# Side-chain swaps in an antibody Fv against an Impact N-terminal domain-containing protein

The target is an Impact N-terminal domain-containing protein from Candidatus Kaiserbacteria.

Target sequence: MLEDRGSRYAVTIAHVAGKEDLLHVLSKLQSDDYFKTADHNSWAMIVVHDGVRYEFSNDDGETGAGKVILREMQKADITNAVSVVTRHFGGIKLERDRYAHIQTATRGALQKAREHHAE

Starting Fv, with each chain numbered sequentially: VH: QVQLVQSGGGVVQPRRSLRLSCAASGFTFSKHDMHWVRQAPGKGLEWVAVIIYKRGRKYYADSVKGRFTVSRDNSKNTLYLQMNSLRAEDTSVYYCARLGSLVTASGSEVNVIDTWGQGTLVTVSS VL: QPVLTQPPSASGSPGQRVTISCSGSSSNIELININWYQQLPGTAPKLLIYSDDNRPSGVPDRFSGSKSGTSASLAISGLQSEDEAVYYCAAADTNPEGEWVFGGGTKLTVL

Predicted starting complex, target first:
């Protein structure tokens, strides 16, 4: 799992082959106080199985966040992965677009994940 | 059957107070953000307030900030709007609304205001 | 705060196709879900389209939504007299969590 942006957004990227792996990842995050106490754990997932591409997302109460995360995964051409964007309210002074923050945090984490894969 | 049934409207004089109620049924009320949206006669929809289900955070439109308070009682499945220092421009039909979770054609889950109460008229008239 | 701009009115004859636009700044509308609400005279708004192009159960398939670039559209095909209503686009606000914005509404007249 990767945490990026440090400013009350954490991005976790994990390998998934399907729904069973997704449920395992989400359950594991919910056992950790950082994720359990978060206001939102929005996510997106892209899986390729037998040449068929499946794309899913979940806002987890942050309306529209799932689609933003999914768009960044599509742009990065990341498959068989879930990206979870964790947000805590109260410590963040937002002056600008919250969706731009989600976009930037996801993009940064995906870039780091690709760099690790290439190594 | 998701339902939001509103009550508490009426005619009041300026600078007085009124409390609106919105009774919820058919869903787990305590797991949903709840909104108030108003509509002045012959005008469009104006967002008023939200109460976030998790930590009970509240947000308000600038036009009502400091005068209106949103609250909820999860044991009664009821949403409230306390309206103080009422002004003529607060005259509107007030709707409560639920932030629901719907499944898209691709199987994703999205949050959206999906259910509205029937509306209650508040008239502020001297 | 995003501003959602709609034409104040639209019209069409029965059986025709009508589109209603919803415009915003490029950064706001490109990144956000656009939803559409129908308000029949004297009634509460009803969700018509969500997440740009999805229909809730019970909404006829002659209603459709799309979004491209800085603009979203609601299309109504096979126009019927009961479609005469005000249509609002709406989205979650991009600044604080939980706030929402509505377009000014488009009054659809069936001729």
């Amino acid at each position: 799992m990767l945490e990026d942006r440090g400013s009350r957004y954490a991005v976790t990227i994990a390998h998934v082959a399907g729904k069973e792996d997704l449920l395992h990842v989400l359950s594991k995050l919910q056992s950790d106080d950082y994720f359990k106490t978060a206001d939102h754990n929005s996510w997106a997932m892209i899986v390729v199985h037998d040449g068929v591409r499946y794309e899913f997302s979940n806002d987890d109460g942050e309306t529209g966040a799932g689609k933003v995360i999914l768009r960044e995964m599509q742009k990065a051409d990341i498959t068989n992965a879930v990206s979870v964007v964790t947000r805590h309210f109260g410590g963040i002074k937002l002056e600008r677009d919250r969706y731009a923050h989600i976009q930037t945090a996801t993009r940064g984490a995906l870039q780091k994940a690709r760099e690790h894969h290439a190594e | 059957q998701v339902q939001l049934v509103q009550s508490g409207g009426g005619v009041v004089q300026p600078r007085r107070s009124l409390r609106l109620s919105c009774a919820a049924s058919g869903f787990t009320f305590s797991k949903h953000d709840m909104h108030w949206v108003r509509q002045a006669p012959g005008k469009g929809l104006e967002w008023v307030a939200v109460i976030i289900y998790k930590r009970g955070r509240k947000y308000y439109a600038d036009s009502v900030k400091g005068r209106f308070t949103v609250s909820r009682d999860n044991s009664k499945n009821t949403l409230y709007l306390q309206m103080n220092s009422l002004r003529a421009e607060d005259t509107s039909v007030y709707y409560c609304a639920r932030l629901g979770s719907l499944v898209t054609a691709s199987g994703s889950e999205v949050n959206v205001i999906d259910t509205w109460g029937q509306g209650t008229l508040v008239t502020v008239s001297s | 705060q995003p501003v959602l701009t709609q034409p104040p009115s639209a019209s069409g004859s029965p059986g025709q196709r009508v589109t209603i636009s919803c415009s915003g700044s490029s950064s706001n509308i490109e990144l956000i879900n656009i939803n559409w609400y129908q308000q029949l005279p004297g009634t509460a708004p009803k969700l018509l389209i969500y997440s740009d192009d999805n229909r809730p159960s019970g909404v006829p398939d002659r209603f459709s939504g799309s979004k491209s670039g800085t603009s979203a559209s609601l299309a109504i095909s096979g126009l019927q007299s009961e479609d005469e209503a005000v249509y609002y686009c709406a989205a979650a606000d991009t600044n604080p969590e939980g706030e929402w914005v509505f377009g000014g509404g488009t009054k659809l007249t069936v001729l």

None of these binders has been made or assayed; all structures and binding effects are predictions.

## Heavy-chain Val110→Ile / light-chain Asn95→Lys

The mutant bearing these swaps is predicted to stick to the target better than the starting design. In CDR-H3, Val110 only brushes target Asp59, and the larger isoleucine also brushes Ser57. In CDR-L3, Asn95 grazes target Leu94, Glu95 and Arg96, while lysine reaches Asp97 and Arg98 as well. A positive charge may suit the acidic residues of that loop, but such faint contacts do not establish the cause. This mutant becomes the baseline, the design on which further swaps are made and judged.

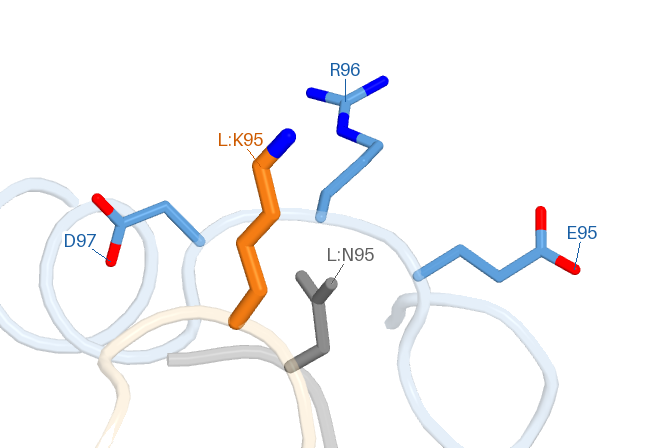
Light-chain Asn95→Lys, with the old side chain in gray, the new one in orange, and target Glu95, Arg96 and Asp97 in blue. The close-ups each come from a single predicted structure, whose polar contacts are dashed; the description keeps to bonds found in a majority of the models.

## Heavy-chain Glu109→Asn

On this prediction, Glu109→Asn would leave binding about the same. Both residues pair their CDR-H3 backbone with that of target Ser57 and Asp59, and both rest against Asn58. The glutamate's hydrogen bond to Asn58 disappears at no evident cost, which suggests that the backbone matters more here than the charge. The baseline is unchanged.

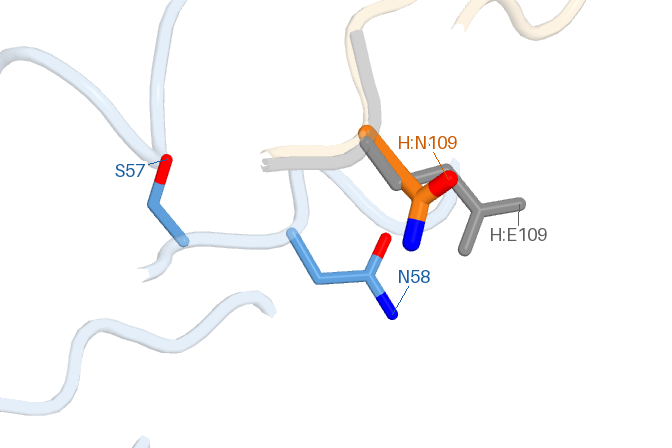
Heavy-chain Glu109→Asn beside target Ser57 and Asn58.

## Heavy-chain Leu99→Phe

Leu99→Phe is expected to leave the Fv binding more tightly. The CDR-H3 leucine scarcely reaches target Thr63, whereas phenylalanine lies against both Gly61 and Thr63. Glycine leaves the loop backbone exposed, and a broad ring plausibly covers it better. Elsewhere, light-chain Ser51 gains a hydrogen bond to target Lys67, and light-chain Lys95 bonds to the backbone of target Glu95 and settles against Arg96. The swap is carried forward.

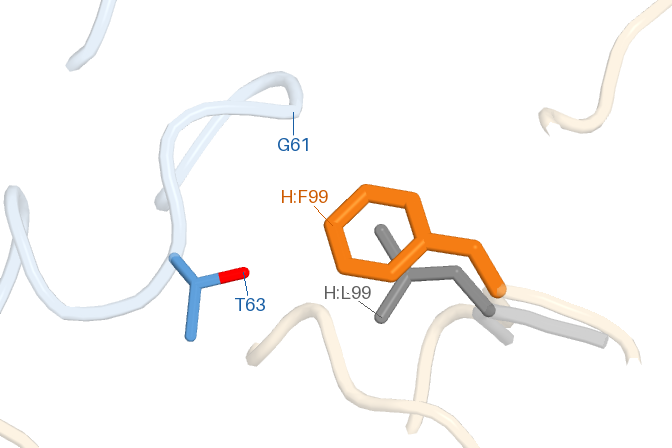
Heavy-chain Leu99→Phe beside target Gly61 and Thr63.

## Heavy-chain Glu109→Asn / light-chain Asn33→Gln / Pro96→Asp

The computed effect of this combination on binding is favorable. In CDR-L1, Asn33 has only glancing contacts in the baseline, while the longer glutamine fits against target Gly64 and Lys67 and hydrogen-bonds to the lysine. In CDR-L3, Asp96 gives up the proline's backbone hydrogen bond to target Arg98, but stays against Lys93 and adds a salt bridge to it. Heavy-chain Asn109 keeps its backbone pairing, and light-chain Ser51 loses its side-chain bond to target Lys67.

Because Glu109→Asn is neutral alone, the gain probably comes from giving the target's lysines better partners, although the light-chain swaps cannot be separated. All three enter the baseline.

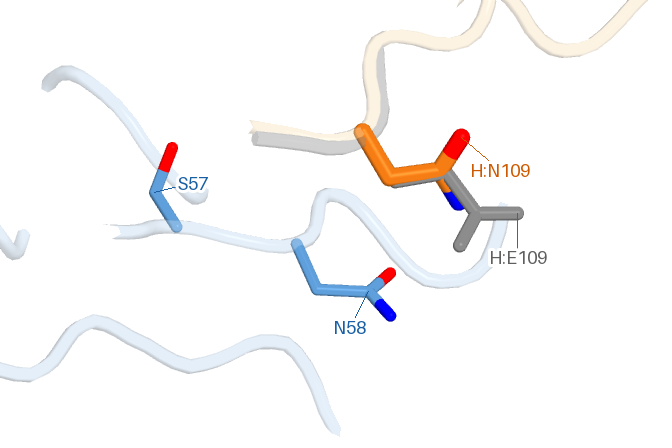
Heavy-chain Glu109→Asn with target Ser57 and Asn58.

## Heavy-chain Tyr59→Gly / light-chain Leu31→Ile

In modelled binding, this mutant is essentially unchanged. Glycine removes the CDR-H2 tyrosine's contact with target Phe89. In CDR-L1, isoleucine keeps the leucine's contact with target Tyr99 but not those with Ala100 and Gln103. Heavy-chain Arg55 also loses its hydrogen bond to the backbone of target Thr37. These contacts may be dispensable, since their loss is not reflected in the outcome. Neither swap is kept.

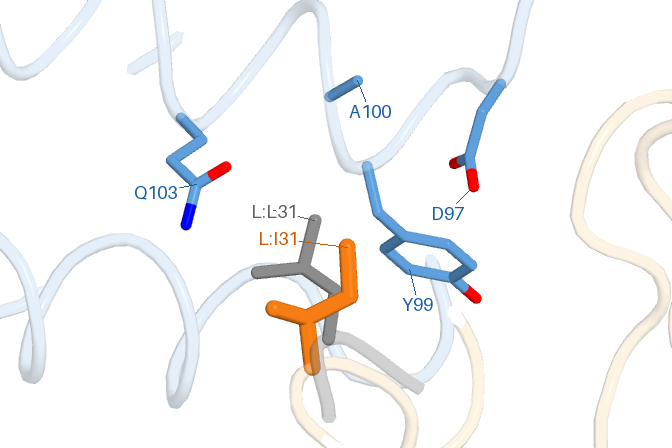
Light-chain Leu31→Ile near target Asp97, Tyr99, Ala100 and Gln103.

## Heavy-chain Arg55→Tyr / light-chain Thr94→Phe

In this mutant, the Fv's predicted hold on the target is weaker. Arg55 in CDR-H2 forms a salt bridge with target Asp39 and a hydrogen bond to the Thr37 backbone, whereas the uncharged tyrosine merely grazes both. Light-chain Phe94 preserves the threonine's packing against target Asp97 and Tyr99 and its backbone pairing with Arg98. Losing the arginine is therefore the likelier cause, despite a new bond from heavy-chain Lys54 to the backbone of target Ala38. The baseline stands.

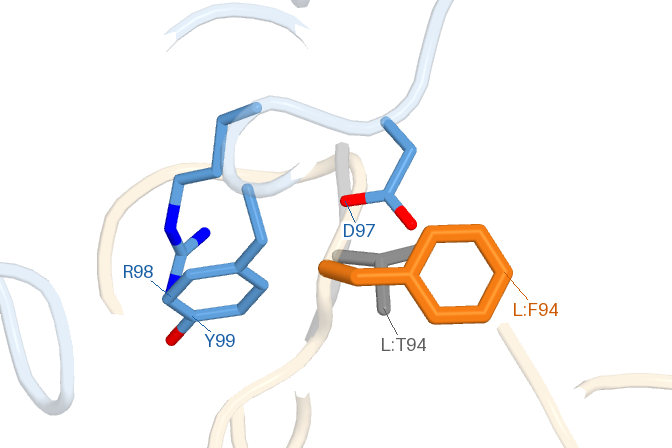
Light-chain Thr94→Phe beside target Asp97, Arg98 and Tyr99.

## Heavy-chain Arg57→Ser / Ser106→Thr / Asn111→Arg

The Fv bearing these swaps is predicted to stick far less well than the baseline. Serine at position 57 loses both the arginine's salt bridge with target Asp39 and its contact with Phe89. In CDR-H3, Arg111 retains backbone hydrogen bonds to target Asp59 and Thr63, but lacks the asparagine's packing and hydrogen bond at Gly61. Position 106 skims target Glu55 and Phe56 either way.

Heavy-chain Tyr59 and Phe99 also lose contact with target Phe89 and Gly61, respectively, so the damage may be shared between both patches. The swaps are discarded.

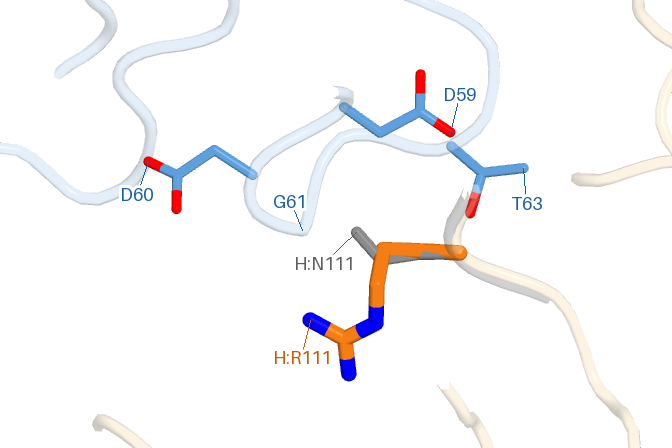
Heavy-chain Asn111→Arg beside target Asp59, Asp60, Gly61 and Thr63.

## Light-chain Thr94→Phe / Lys95→Phe

On this prediction, the adjacent phenylalanines would make binding much weaker. Phe94 keeps the backbone pairing with target Arg98 and the contact with Asp97, but here loses Tyr99. Phe95 lies against target Arg96 and Asp97, without the lysine's hydrogen bond to the Glu95 backbone. This highly charged target loop is probably a poor match for a pair of bulky, nonpolar rings. Neither swap is retained.

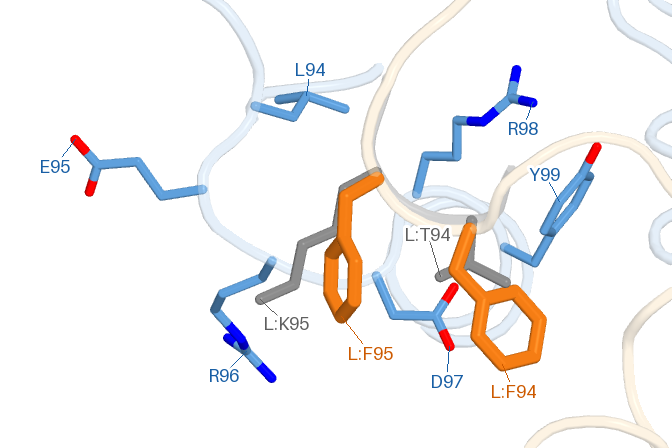
Light-chain Thr94→Phe / Lys95→Phe along target residues Leu94 to Tyr99.

## Heavy-chain Arg57→Phe / Phe99→Lys / light-chain Ser51→Thr

These swaps are expected to leave the Fv binding far less tightly. Heavy-chain Phe57 still meets target Phe89 and adds Gly91, but cannot form the salt bridge with Asp39. Heavy-chain Lys99 replaces ring packing at target Gly61 with a hydrogen bond to its backbone. In CDR-L2, Thr51 loses the serine's backbone bond to target Lys67. Each loss could contribute, and the new contacts evidently do not compensate. The baseline is kept.

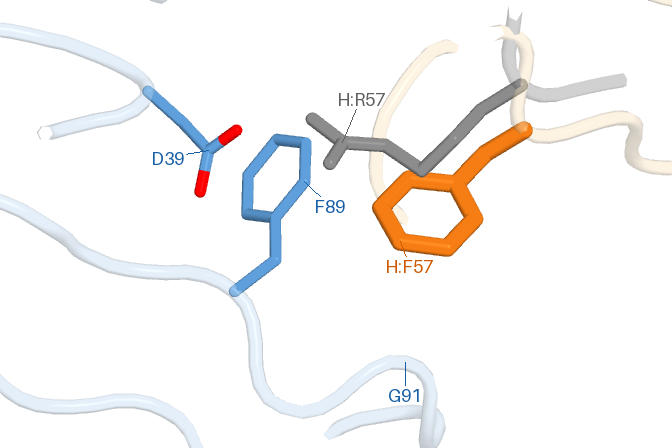
Heavy-chain Arg57→Phe near target Asp39, Phe89 and Gly91.

## Light-chain Gln33→Tyr

The computed effect of Gln33→Tyr on binding is unfavorable. Tyrosine maintains contact with target Gly64 and Lys67 and extends to Val68, but the glutamine's hydrogen bond to Lys67 is gone. As the only swap in this mutant, it suggests that a well-placed acceptor for the lysine is worth more than extra contact with the helix. Gln33 stays.

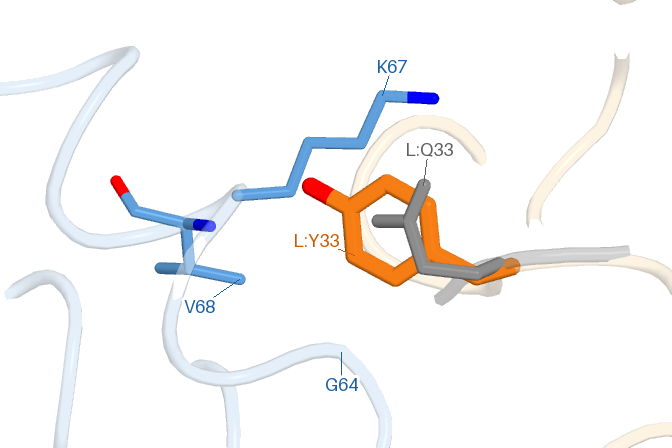
Light-chain Gln33→Tyr beside target Gly64, Lys67 and Val68.

## Heavy-chain Lys54→Arg / light-chain Asp93→Tyr / Lys95→Phe

In modelled binding, this mutant is impaired. Heavy-chain Arg54 keeps the lysine's bond to the backbone of target Asp39, adding another to the Ala38 backbone and a salt bridge with Asp60. Light-chain Tyr93 preserves the backbone bond to target Arg98, though it removes a negative charge near that arginine. Light-chain Phe95 again forfeits the bond to target Glu95, and light-chain Ile32 loses contact with target Tyr99. The light-chain losses seem to outweigh any heavy-chain gain, and no swap is adopted.

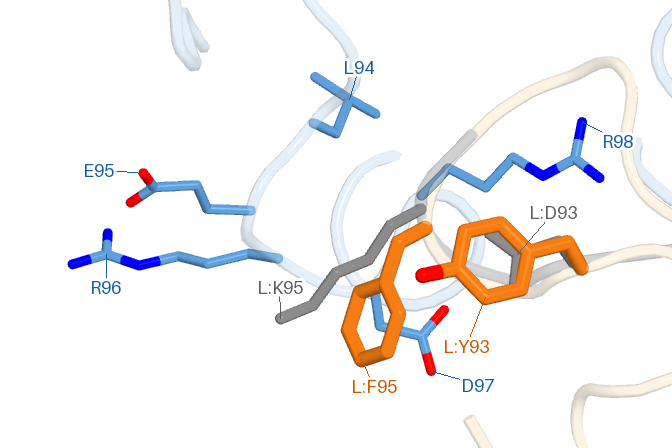
Light-chain Asp93→Tyr / Lys95→Phe along target residues Leu94 to Arg98.

## Heavy-chain Gly107→Ala / light-chain Ser51→Gly / Trp100→Arg

In this mutant, the predicted hold on the target is much weaker. Trp100 in CDR-L3 rests against target Thr63; arginine hydrogen-bonds to it instead, but brings a positive charge close to target Arg98. Light-chain Gly51 loses the backbone bond to target Lys67, and light-chain Gln33 no longer packs against that lysine. Heavy-chain Ala107 makes fuller contact with target Phe56 than glycine does. Repulsion and the loosening around Lys67 are both plausible causes. The baseline remains.

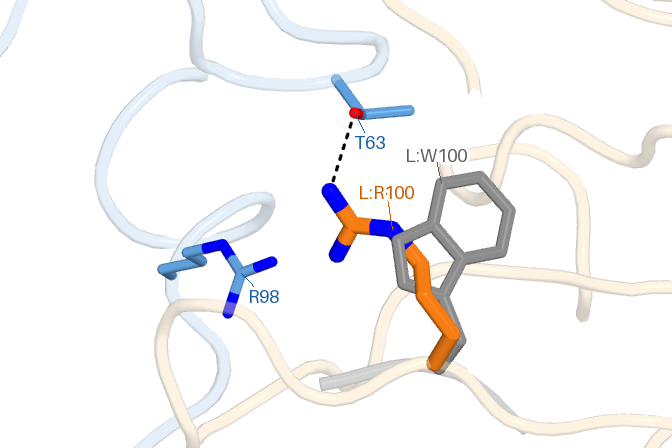
Light-chain Trp100→Arg near target Thr63 and Arg98.

## Heavy-chain Ser108→Thr / light-chain Trp100→Val

The Fv bearing this pair is predicted to bind far worse than the baseline. Heavy-chain Ser108 hydrogen-bonds to both the backbone and the side chain of target Ser57. Threonine stays in contact but makes neither bond, perhaps because its methyl group reorients the hydroxyl. Light-chain Val100 appears too short to replace tryptophan against target Thr63, and heavy-chain Asn111 loses its packing at target Gly61. New contacts elsewhere, including a salt bridge from heavy-chain Lys54 to target Asp60, do not make up the difference. Both swaps are dropped.

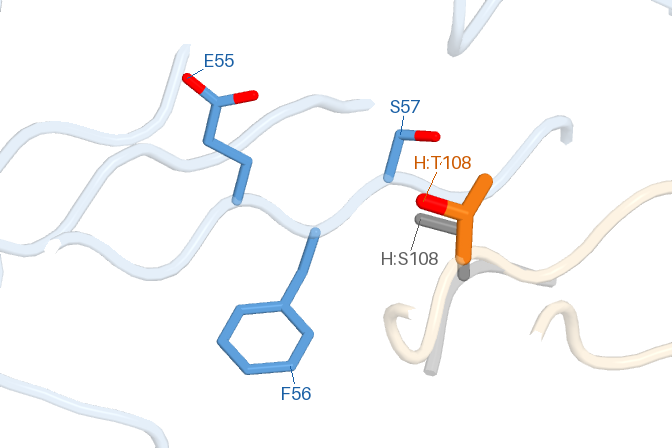
Heavy-chain Ser108→Thr beside target Glu55, Phe56 and Ser57.

## Light-chain Gln33→Phe / Asp96→Tyr / Glu97→Asp

On this prediction, these swaps would make binding weaker. Phe33 adds contact with target Val68 and Tyr99 but loses the hydrogen bond to Lys67, while light-chain Leu31 and Ile32 lose their contacts with target Gln103 and Tyr99, respectively. Light-chain Tyr96 stays against target Lys93 without the salt bridge. Light-chain Asp97 exchanges the glutamate's hydrogen bond and packing at target His40 for a salt bridge with Arg87 and contact with Phe89. Rings again seem poor substitutes for polar partners of the target's lysines, though no swap is isolated. None is carried forward.

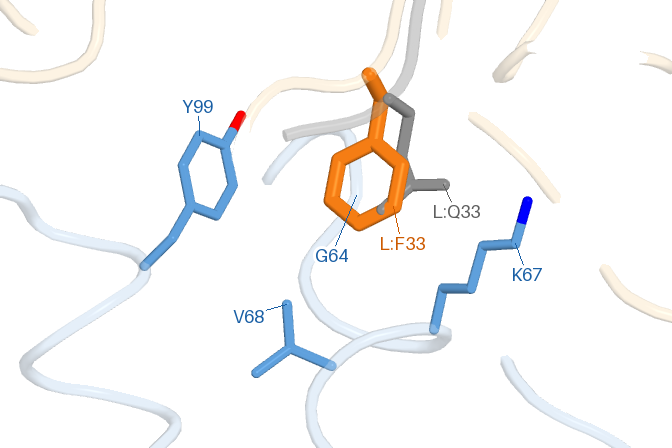
Light-chain Gln33→Phe near target Gly64, Lys67, Val68 and Tyr99.

## The resulting design

The best design carries heavy-chain Leu99→Phe / Glu109→Asn / Val110→Ile and light-chain Asn33→Gln / Asn95→Lys / Pro96→Asp. It is predicted to bind far better than the starting Fv, and its interface is modelled with confidence.

Final Fv: VH: QVQLVQSGGGVVQPRRSLRLSCAASGFTFSKHDMHWVRQAPGKGLEWVAVIIYKRGRKYYADSVKGRFTVSRDNSKNTLYLQMNSLRAEDTSVYYCARFGSLVTASGSNINVIDTWGQGTLVTVSS VL: QPVLTQPPSASGSPGQRVTISCSGSSSNIELIQINWYQQLPGTAPKLLIYSDDNRPSGVPDRFSGSKSGTSASLAISGLQSEDEAVYYCAAADTKDEGEWVFGGGTKLTVL

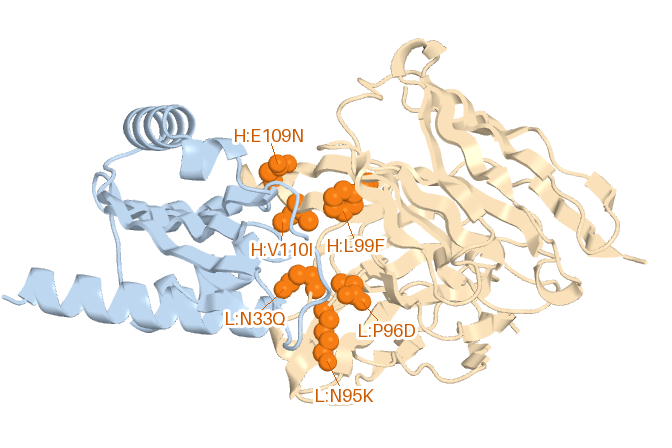
The final complex, with the target in pale blue, the Fv in pale orange and the side chains that differ from the start as orange spheres.

In the heavy chain, the predictions favor an aromatic ring at position 99 over target Gly61, the only gain traced to a single swap. They also favor the small polar side chains of Ser108 and Asn111 along target Ser57 to Thr63, and arginines at 55 and 57 facing target Asp39, although this evidence comes from combined swaps. Position 109 pairs through its backbone and accepts either glutamate or asparagine.

In the light chain, they favor Gln33 and Ser51 as hydrogen-bond partners for target Lys67, an acid at 96 for target Lys93, Thr94 and Lys95 along the target's charged loop, and a large ring at 100 against target Thr63. Of these, only position 33 is varied alone. The changes to avoid, on these predictions, are trading salt bridges or well-placed hydrogen bonds for aromatic bulk, shrinking light-chain Trp100, and putting a positive charge in its place beside target Arg98.